A binder for this site on the GIY-YIG domain-containing protein from Aeromicrobium sp. A1-2 faces mixed chemistry: nonpolar helical surface, a glycine-rich loop, and charged side chains that are mostly basic. Covering them displaces water, so buried polar groups need new partners. All structures and outcomes here are computed predictions, and none comes from an experiment.

Target sequence: MQVSKRIREWWVYVVELEPEASRRVSAKGVVYVGETSLLSELRFAKHMSGHKAARKVHQYGRHLRPDLAPKSAFLSRENSLKAERRTATRLRNQGYIVFGGQGIPFMVDSATLLASKLTRG

Starting minibinder, 66 residues: SELEKELISLLKGFMEEFRAYVKKNGEPKRKLSEFSKKELAEFFKKNPDAFELMKDAVDNMEELLQ

Structure prediction before any mutation:
């Protein structure tokens, strides 16, 4: 019997950003929190090349901070999204300025607002 | 302003991902405004790139309001 099932892994990653990414100031610094089904290094490289990149990471990304990210992959995207939110909250509580890390319900609301603006004009 | 131009660029990228998604699903004329909350959640779950673009757009909007 062949090994027939490929299990998709999801990772939460953290990128250190240049201080200029934020108008606010923090002694801890500025970070971006995301999640991906790629290796975190590949996702970071895509950001830095500008390919489907978060603007904050493309423009201000310094390097990954694996010390600030969960150490294990997740076997479902639902769990990785929950962990992304928890990671963002933890880092904010530690004093970081954090971009990214929003959850699906917030993004659904954001898309609804965008849609309403597109139909008005 | 540079932040506003960046926001517009991010939203264009997001809409490109959305249009690709509806085309792939055989519904190329469906508009974003026609999606229910459940459909939008599914879209974001299935399209990590679109999810990241909207996150960055939201981050940009928050910076503009500060």
């Amino acid at each position: 019997m062949q090994v027939s099932k490929r299990i998709r892994e999801w990772w939460v990653y953290v990128v250190e950003l240049e201080p200029e990414a934020s108008r606010r100031v923090s002694a801890k610094g500025v970070v971006y929190v995301g999640e991906t089904s790629l290796l975190s290094e590949l996702r970071f490289a895509k950001h830095m090349s500008g390919h489907k990149a978060a603007r904050k990471v493309h423009q201000y990304g310094r390097h990954l901070r694996p010390d600030l990210a969960p150490k294990s992959a997740f076997l479902s995207r639902e769990n990785s999204l929950k962990a992304e939110r928890r990671t963002a909250t933890r880092l904010r509580n530690q004093g970081y300025i954090v971009f990214g890390g929003q959850g699906i319900p917030f993004m659904v609301d954001s898309a609804t607002l965008l849609a309403s603006k597109l139909t008005r004009g | 302003s540079e932040l506003e131009k960046e926001l517009i660029s991010l939203l264009k990228g997001f809409m490109e991902e959305f249009r690709a998604y509806v085309k792939k699903n055989g519904e190329p004329k469906r508009k974003l405004s026609e999606f229910s909350k459940k459909e939008l959640a599914e879209f974001f779950k299935k399209n990590p790139d679109a999810f990241e673009l909207m996150k960055d757009a939201v981050d940009n909007m928050e910076e503009l309001l500060q």

Each variant is built on the reference, the best design so far, and compared with it.

## Variant 1: K37W, D59W

Problem: What do K37W in helix 3 and D59W in helix 4 do?

Solution: The variant scores level with the reference and is set aside. Trp37 keeps the contact with target Val108 and adds Pro105. Trp59 trades hydrogen bonds to target Gly100 and Gln102 for wider packing on Tyr32, Lys56 and Val98, so gains and losses may cancel.

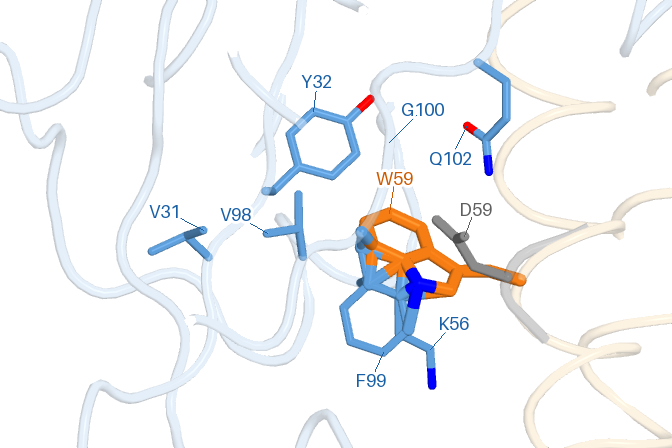
D59W, with the old side chain gray, the new one orange, and target residues including Tyr32, Lys56 and Phe99 blue. Only one of the repeated predictions is pictured each time, with dashes for its possible hydrogen bonds; only those that persist from model to model count as bonds in the text.

## Variant 2: L32P

Problem: How does the loop substitution L32P fare?

Solution: It is expected to hurt, so leucine stays. Leu32 rests against target Leu114 and Ala115, whereas the proline variant cannot be placed reliably. Lost packing or a constrained backbone could be responsible.

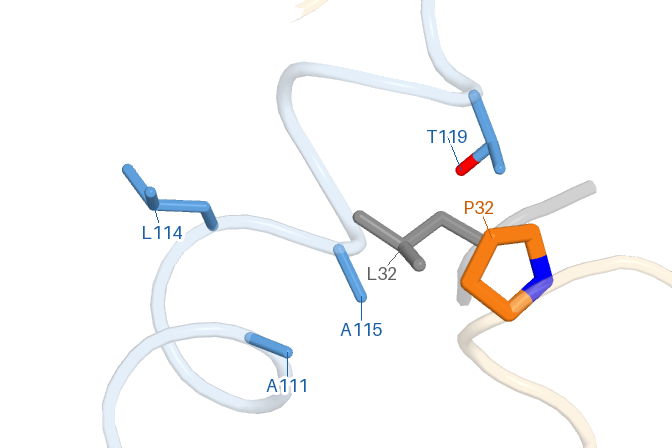
L32P beside target Leu114 and Ala115.

## Variant 3: E63R

Problem: What follows from E63R, a charge reversal in helix 4?

Solution: The variant scores far below the reference and is dropped. Glu63 hydrogen-bonds to the backbone of target Arg23 and touches Phe99. Arginine yields no dependable complex, perhaps because this basic region repels it.

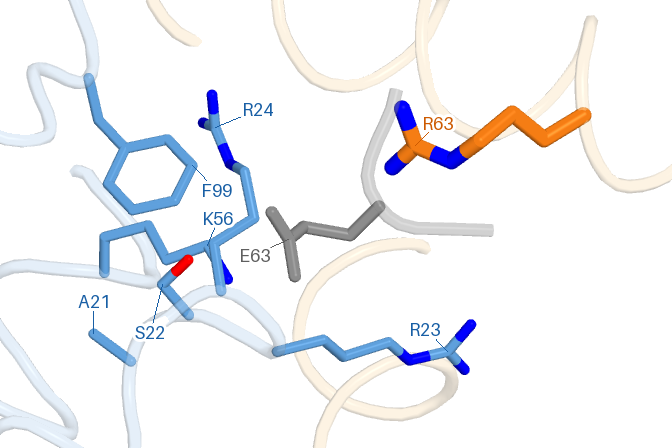
E63R overlaid on the earlier pose, near target Arg23, Arg24 and Lys56.

## Variant 4: L3W, K46Y

Problem: How do L3W in helix 1 and K46Y in helix 3 compare with the reference?

Solution: Predicted binding is about unchanged, and neither is kept. Both leucine and tryptophan only graze target Arg23, while Tyr46 loses a faint contact with target Arg77. Neither ring seems to find much surface to cover.

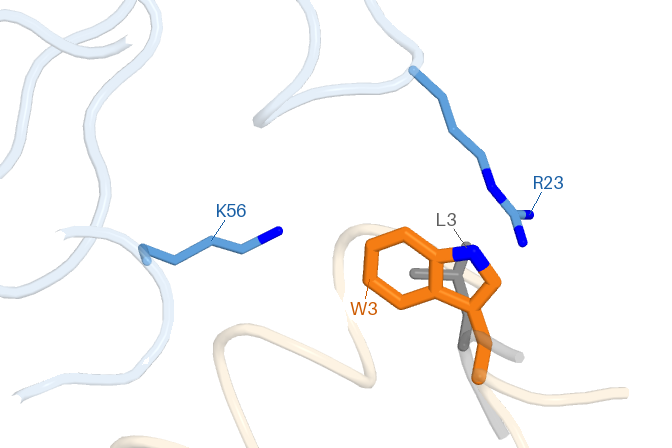
L3W with target Arg23 and Lys56.

## Variant 5: L11G, L32N

Problem: What happens with L11G in helix 2 and L32N in the loop?

Solution: This is expected to be a much weaker binder and is discarded. Both leucines contact target Leu114, and without them the binding geometry is uncertain. Lost nonpolar cover is plausible, though the two effects cannot be separated.

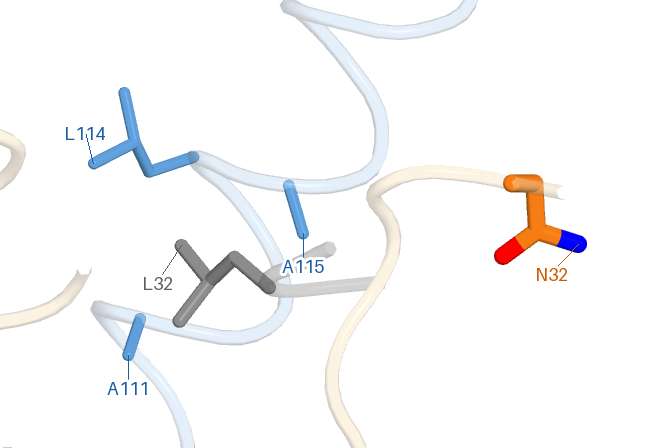
L32N overlaid on the earlier pose, near target Leu114 and Ala115.

## Variant 6: E16K

Problem: What does reversing a charge in helix 2 with E16K do?

Solution: The variant outperforms the reference in silico and replaces it. Neither residue holds a contact with the target. Elsewhere, binder Phe44 gains packing on target Ile104 and binder Glu52 loses its salt bridge to target Arg43. These contacts do not clearly explain the gain.

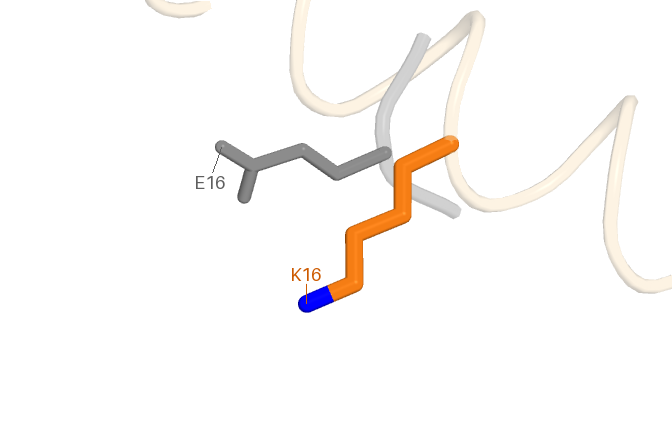
E16K, with no target residue close enough to draw.

## Variant 7: K55R

Problem: Does K55R, which preserves the charge in helix 4, matter?

Solution: The variant is predicted to bind more tightly and becomes the reference. Like lysine, binder Arg55 pairs with target Glu84, but it also lies along Gly101 and Gln102 and hydrogen-bonds to the latter's backbone. Its broad guanidinium group probably helps it engage the acid and the loop together.

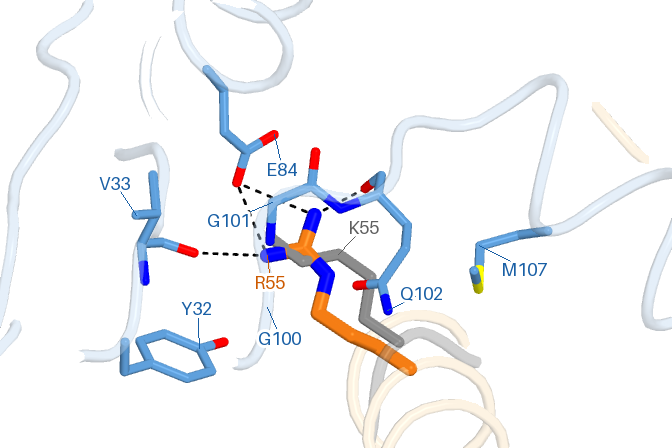
K55R with target Glu84, Gly101 and Gln102.

## Variant 8: E6K, E62N

Problem: What is the effect of E6K in helix 1 with E62N in helix 4?

Solution: The pair underperforms in silico and is dropped. Lys6 touches target Arg55 more than glutamate does, bringing like charges together. Position 62 has no stable contact either way, but binder Glu63 loses a salt bridge to target Arg24. Poorer charge matching may be the cause.

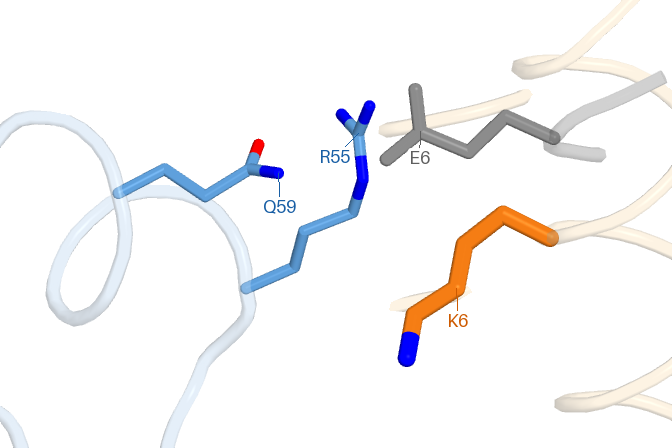
E6K near target Arg55 and Gln59.

## Variant 9: F44M, V58H

Problem: How do F44M in helix 3 and V58H in helix 4 fare?

Solution: The variant is predicted to bind more weakly, so the reference stands. Met44 retains target Met107 and Val108 but loses the ring's contacts with Ile104 and Ala111. His58 puts a polar group where valine meets target Phe106 and Met107. Either could suit this greasy patch less well.

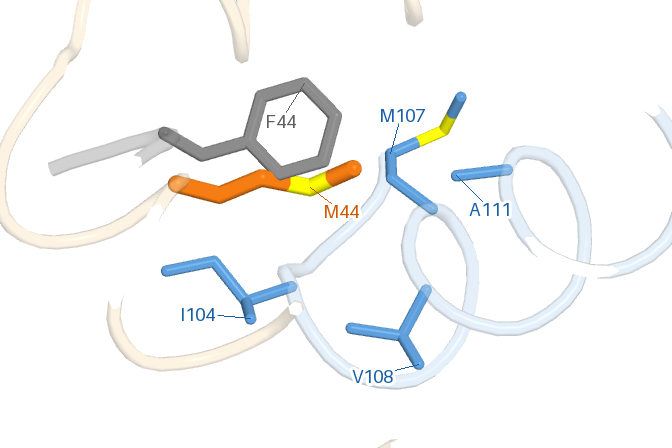
F44M against target Ile104, Met107, Val108 and Ala111.

## Variant 10: R55H

Problem: What does R55H do in the binder's helix 4?

Solution: It scores far below the reference, and arginine stays. Histidine still hydrogen-bonds to the target's glycine-rich loop but lacks the salt bridge to Glu84 that lysine and arginine both make. Binder Asp59 also loses its bond to target Gln102. Length and positive charge appear important here.

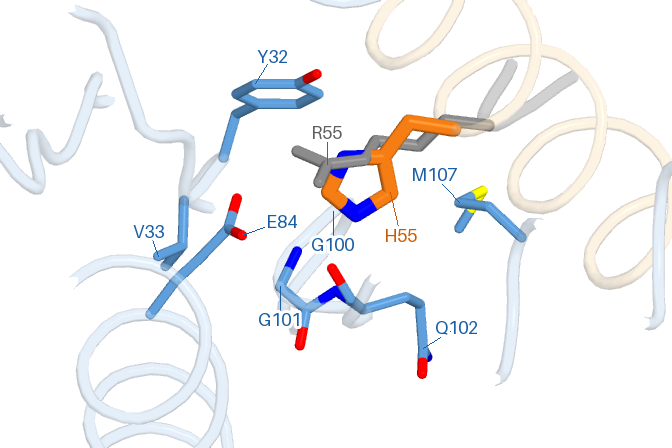
R55H with target Glu84, Gly101 and Gln102.

## Variant 11: I8P, L10D

Problem: What comes of I8P in a loop and L10D in helix 2?

Solution: Together they are expected to help, and both enter the reference. Asp10 replaces leucine's packing on target Arg55 with a salt bridge, and binder Asp56 gains one to the same arginine. Position 8 stays off the target, while binder Leu3 shifts from target Arg23 to Leu118. Charge pairing is a likely contributor, but neither substitution is tested alone.

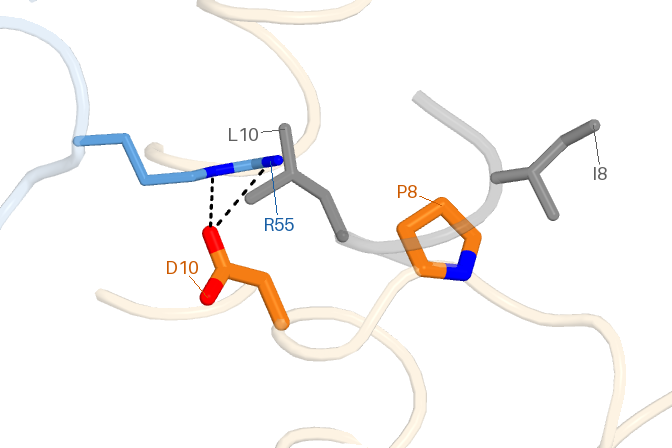
L10D and I8P with target Arg55.

## Variant 12: D59W

Problem: How does D59W fare alone on the current reference?

Solution: It is expected to hurt badly and is rejected. Tryptophan again gains packing on target Tyr32 and Lys56 at the cost of aspartate's hydrogen bonds. Now binder Arg55 also loses target Gln102, and binder Asp10 loses its salt bridge. Variant 1 has neither residue and includes K37W, and either difference may explain its neutral result.

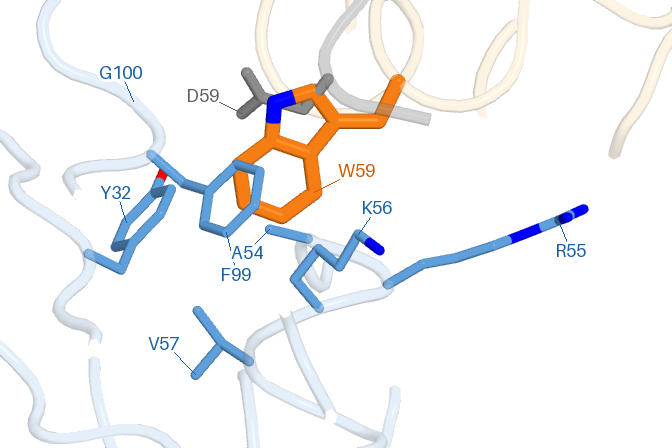
D59W near target Tyr32, Lys56 and Phe99.

## Variant 13: S33K, L65A

Problem: What do the loop substitutions S33K and L65A do?

Solution: They underperform severely in silico and are dropped. Ser33 only brushes target Ala115 and Thr119, and Leu65 has no lasting contact, yet the variant has no reliable placement. The contacts leave this unexplained.

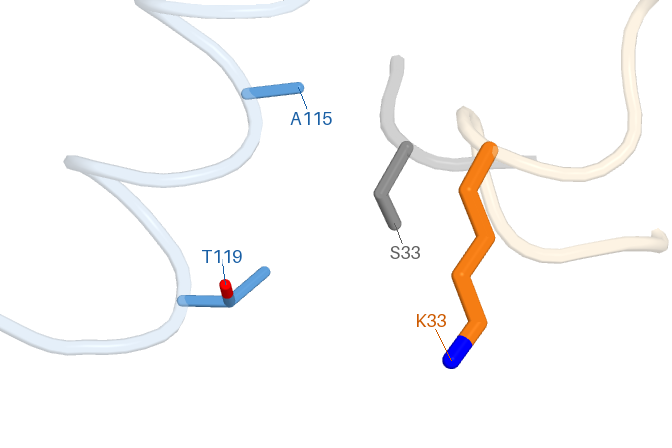
S33K overlaid on the earlier pose, near target Ala115 and Thr119.

## Variant 14: Q66G

Problem: Does Q66G at the binder's C-terminus change anything?

Solution: It scores about the same and is not adopted. Glutamine lies against target Arg23, which glycine hardly reaches, suggesting that this contact adds little.

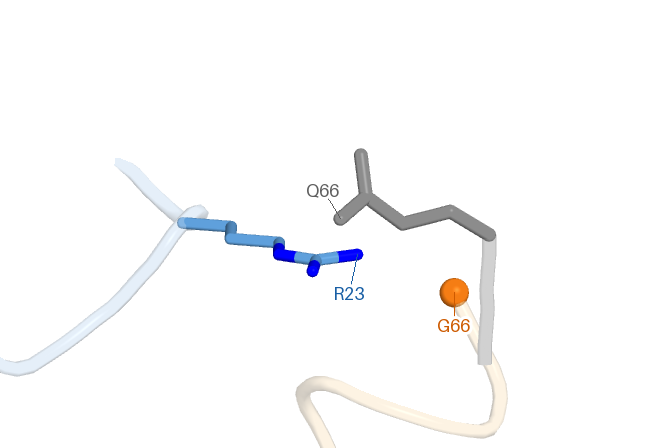
Q66G beside target Arg23.

## Variant 15: E63F

Problem: How does an aromatic ring in helix 4, E63F, fare?

Solution: The variant is predicted to bind far more weakly, so glutamate stays. In this reference Glu63 forms a salt bridge with target Lys56 and a backbone hydrogen bond to Arg23. Phenylalanine, like arginine earlier, leaves the complex uncertain, which suggests a need for negative charge.

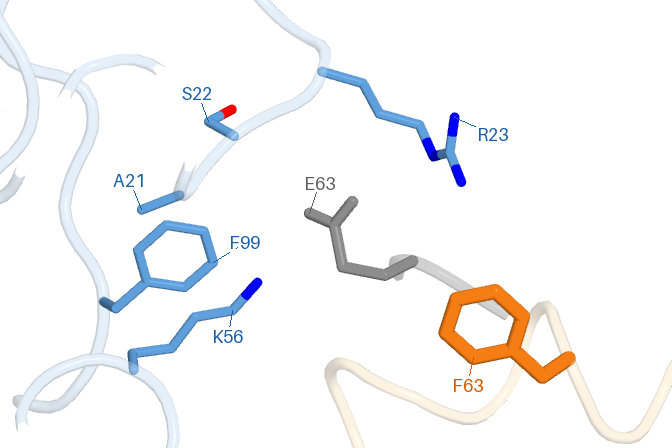
E63F overlaid on the earlier pose, near target Arg23, Lys56 and Phe99.

## Variant 16: L32Q, A57W

Problem: What results from L32Q in the loop with A57W in helix 4?

Solution: The pair scores far below the reference and is discarded. Gln32 leaves target Leu114 and Ala115. Trp57 reaches Leu114, where alanine only skims target Arg55, but binder Leu3 loses target Leu118 and binder Asp10 loses its salt bridge. Removing Leu32 is again suspect, though tryptophan's bulk may contribute.

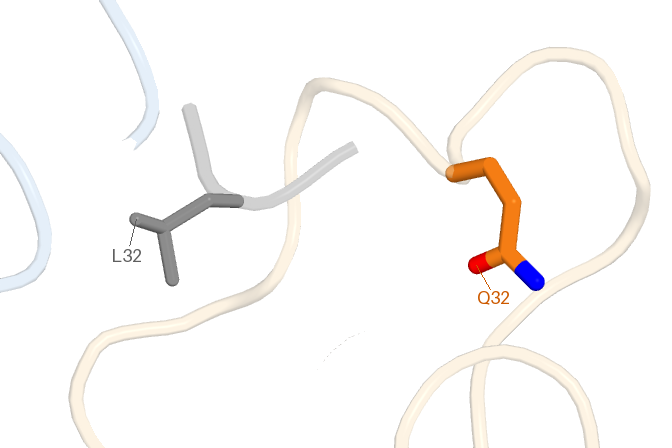
L32Q with the old binder overlaid on the new pose and no target residue close enough to draw.

## What this target wants

The best design is variant 11, which carries I8P, L10D, E16K and K55R. It is expected to be a much stronger binder than the start, and its interface is modelled with confidence.

Final sequence: SELEKELPSDLKGFMKEFRAYVKKNGEPKRKLSEFSKKELAEFFKKNPDAFELMRDAVDNMEELLQ

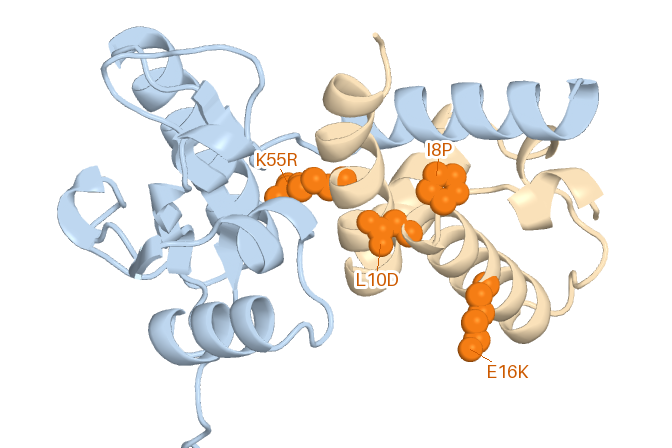
The final complex, with the target pale blue, the binder pale orange and the side chains that differ from the start as orange spheres.

The predictions favor nonpolar cover for the target's helical surface from Ile104 to Leu118: leucine at binder positions 11 and 32, phenylalanine at 44 and valine at 58. Of these, only position 32 is tested alone.

At the polar surface, they favor arginine at binder position 55 to reach target Glu84 and Gln102, aspartate at 59 to bond with the glycine-rich loop, and glutamate at 63 beside target Lys56. Binder Asp10, introduced with Pro8, joins Asp56 in pairing with target Arg55. Binder Lys16 is favored for unclear reasons.

The predictions argue against replacing Leu32, removing the acid at 63, or putting histidine at 55. They also discourage trading hydrogen bonds for bulk, since no variant that adds tryptophan outperforms its reference.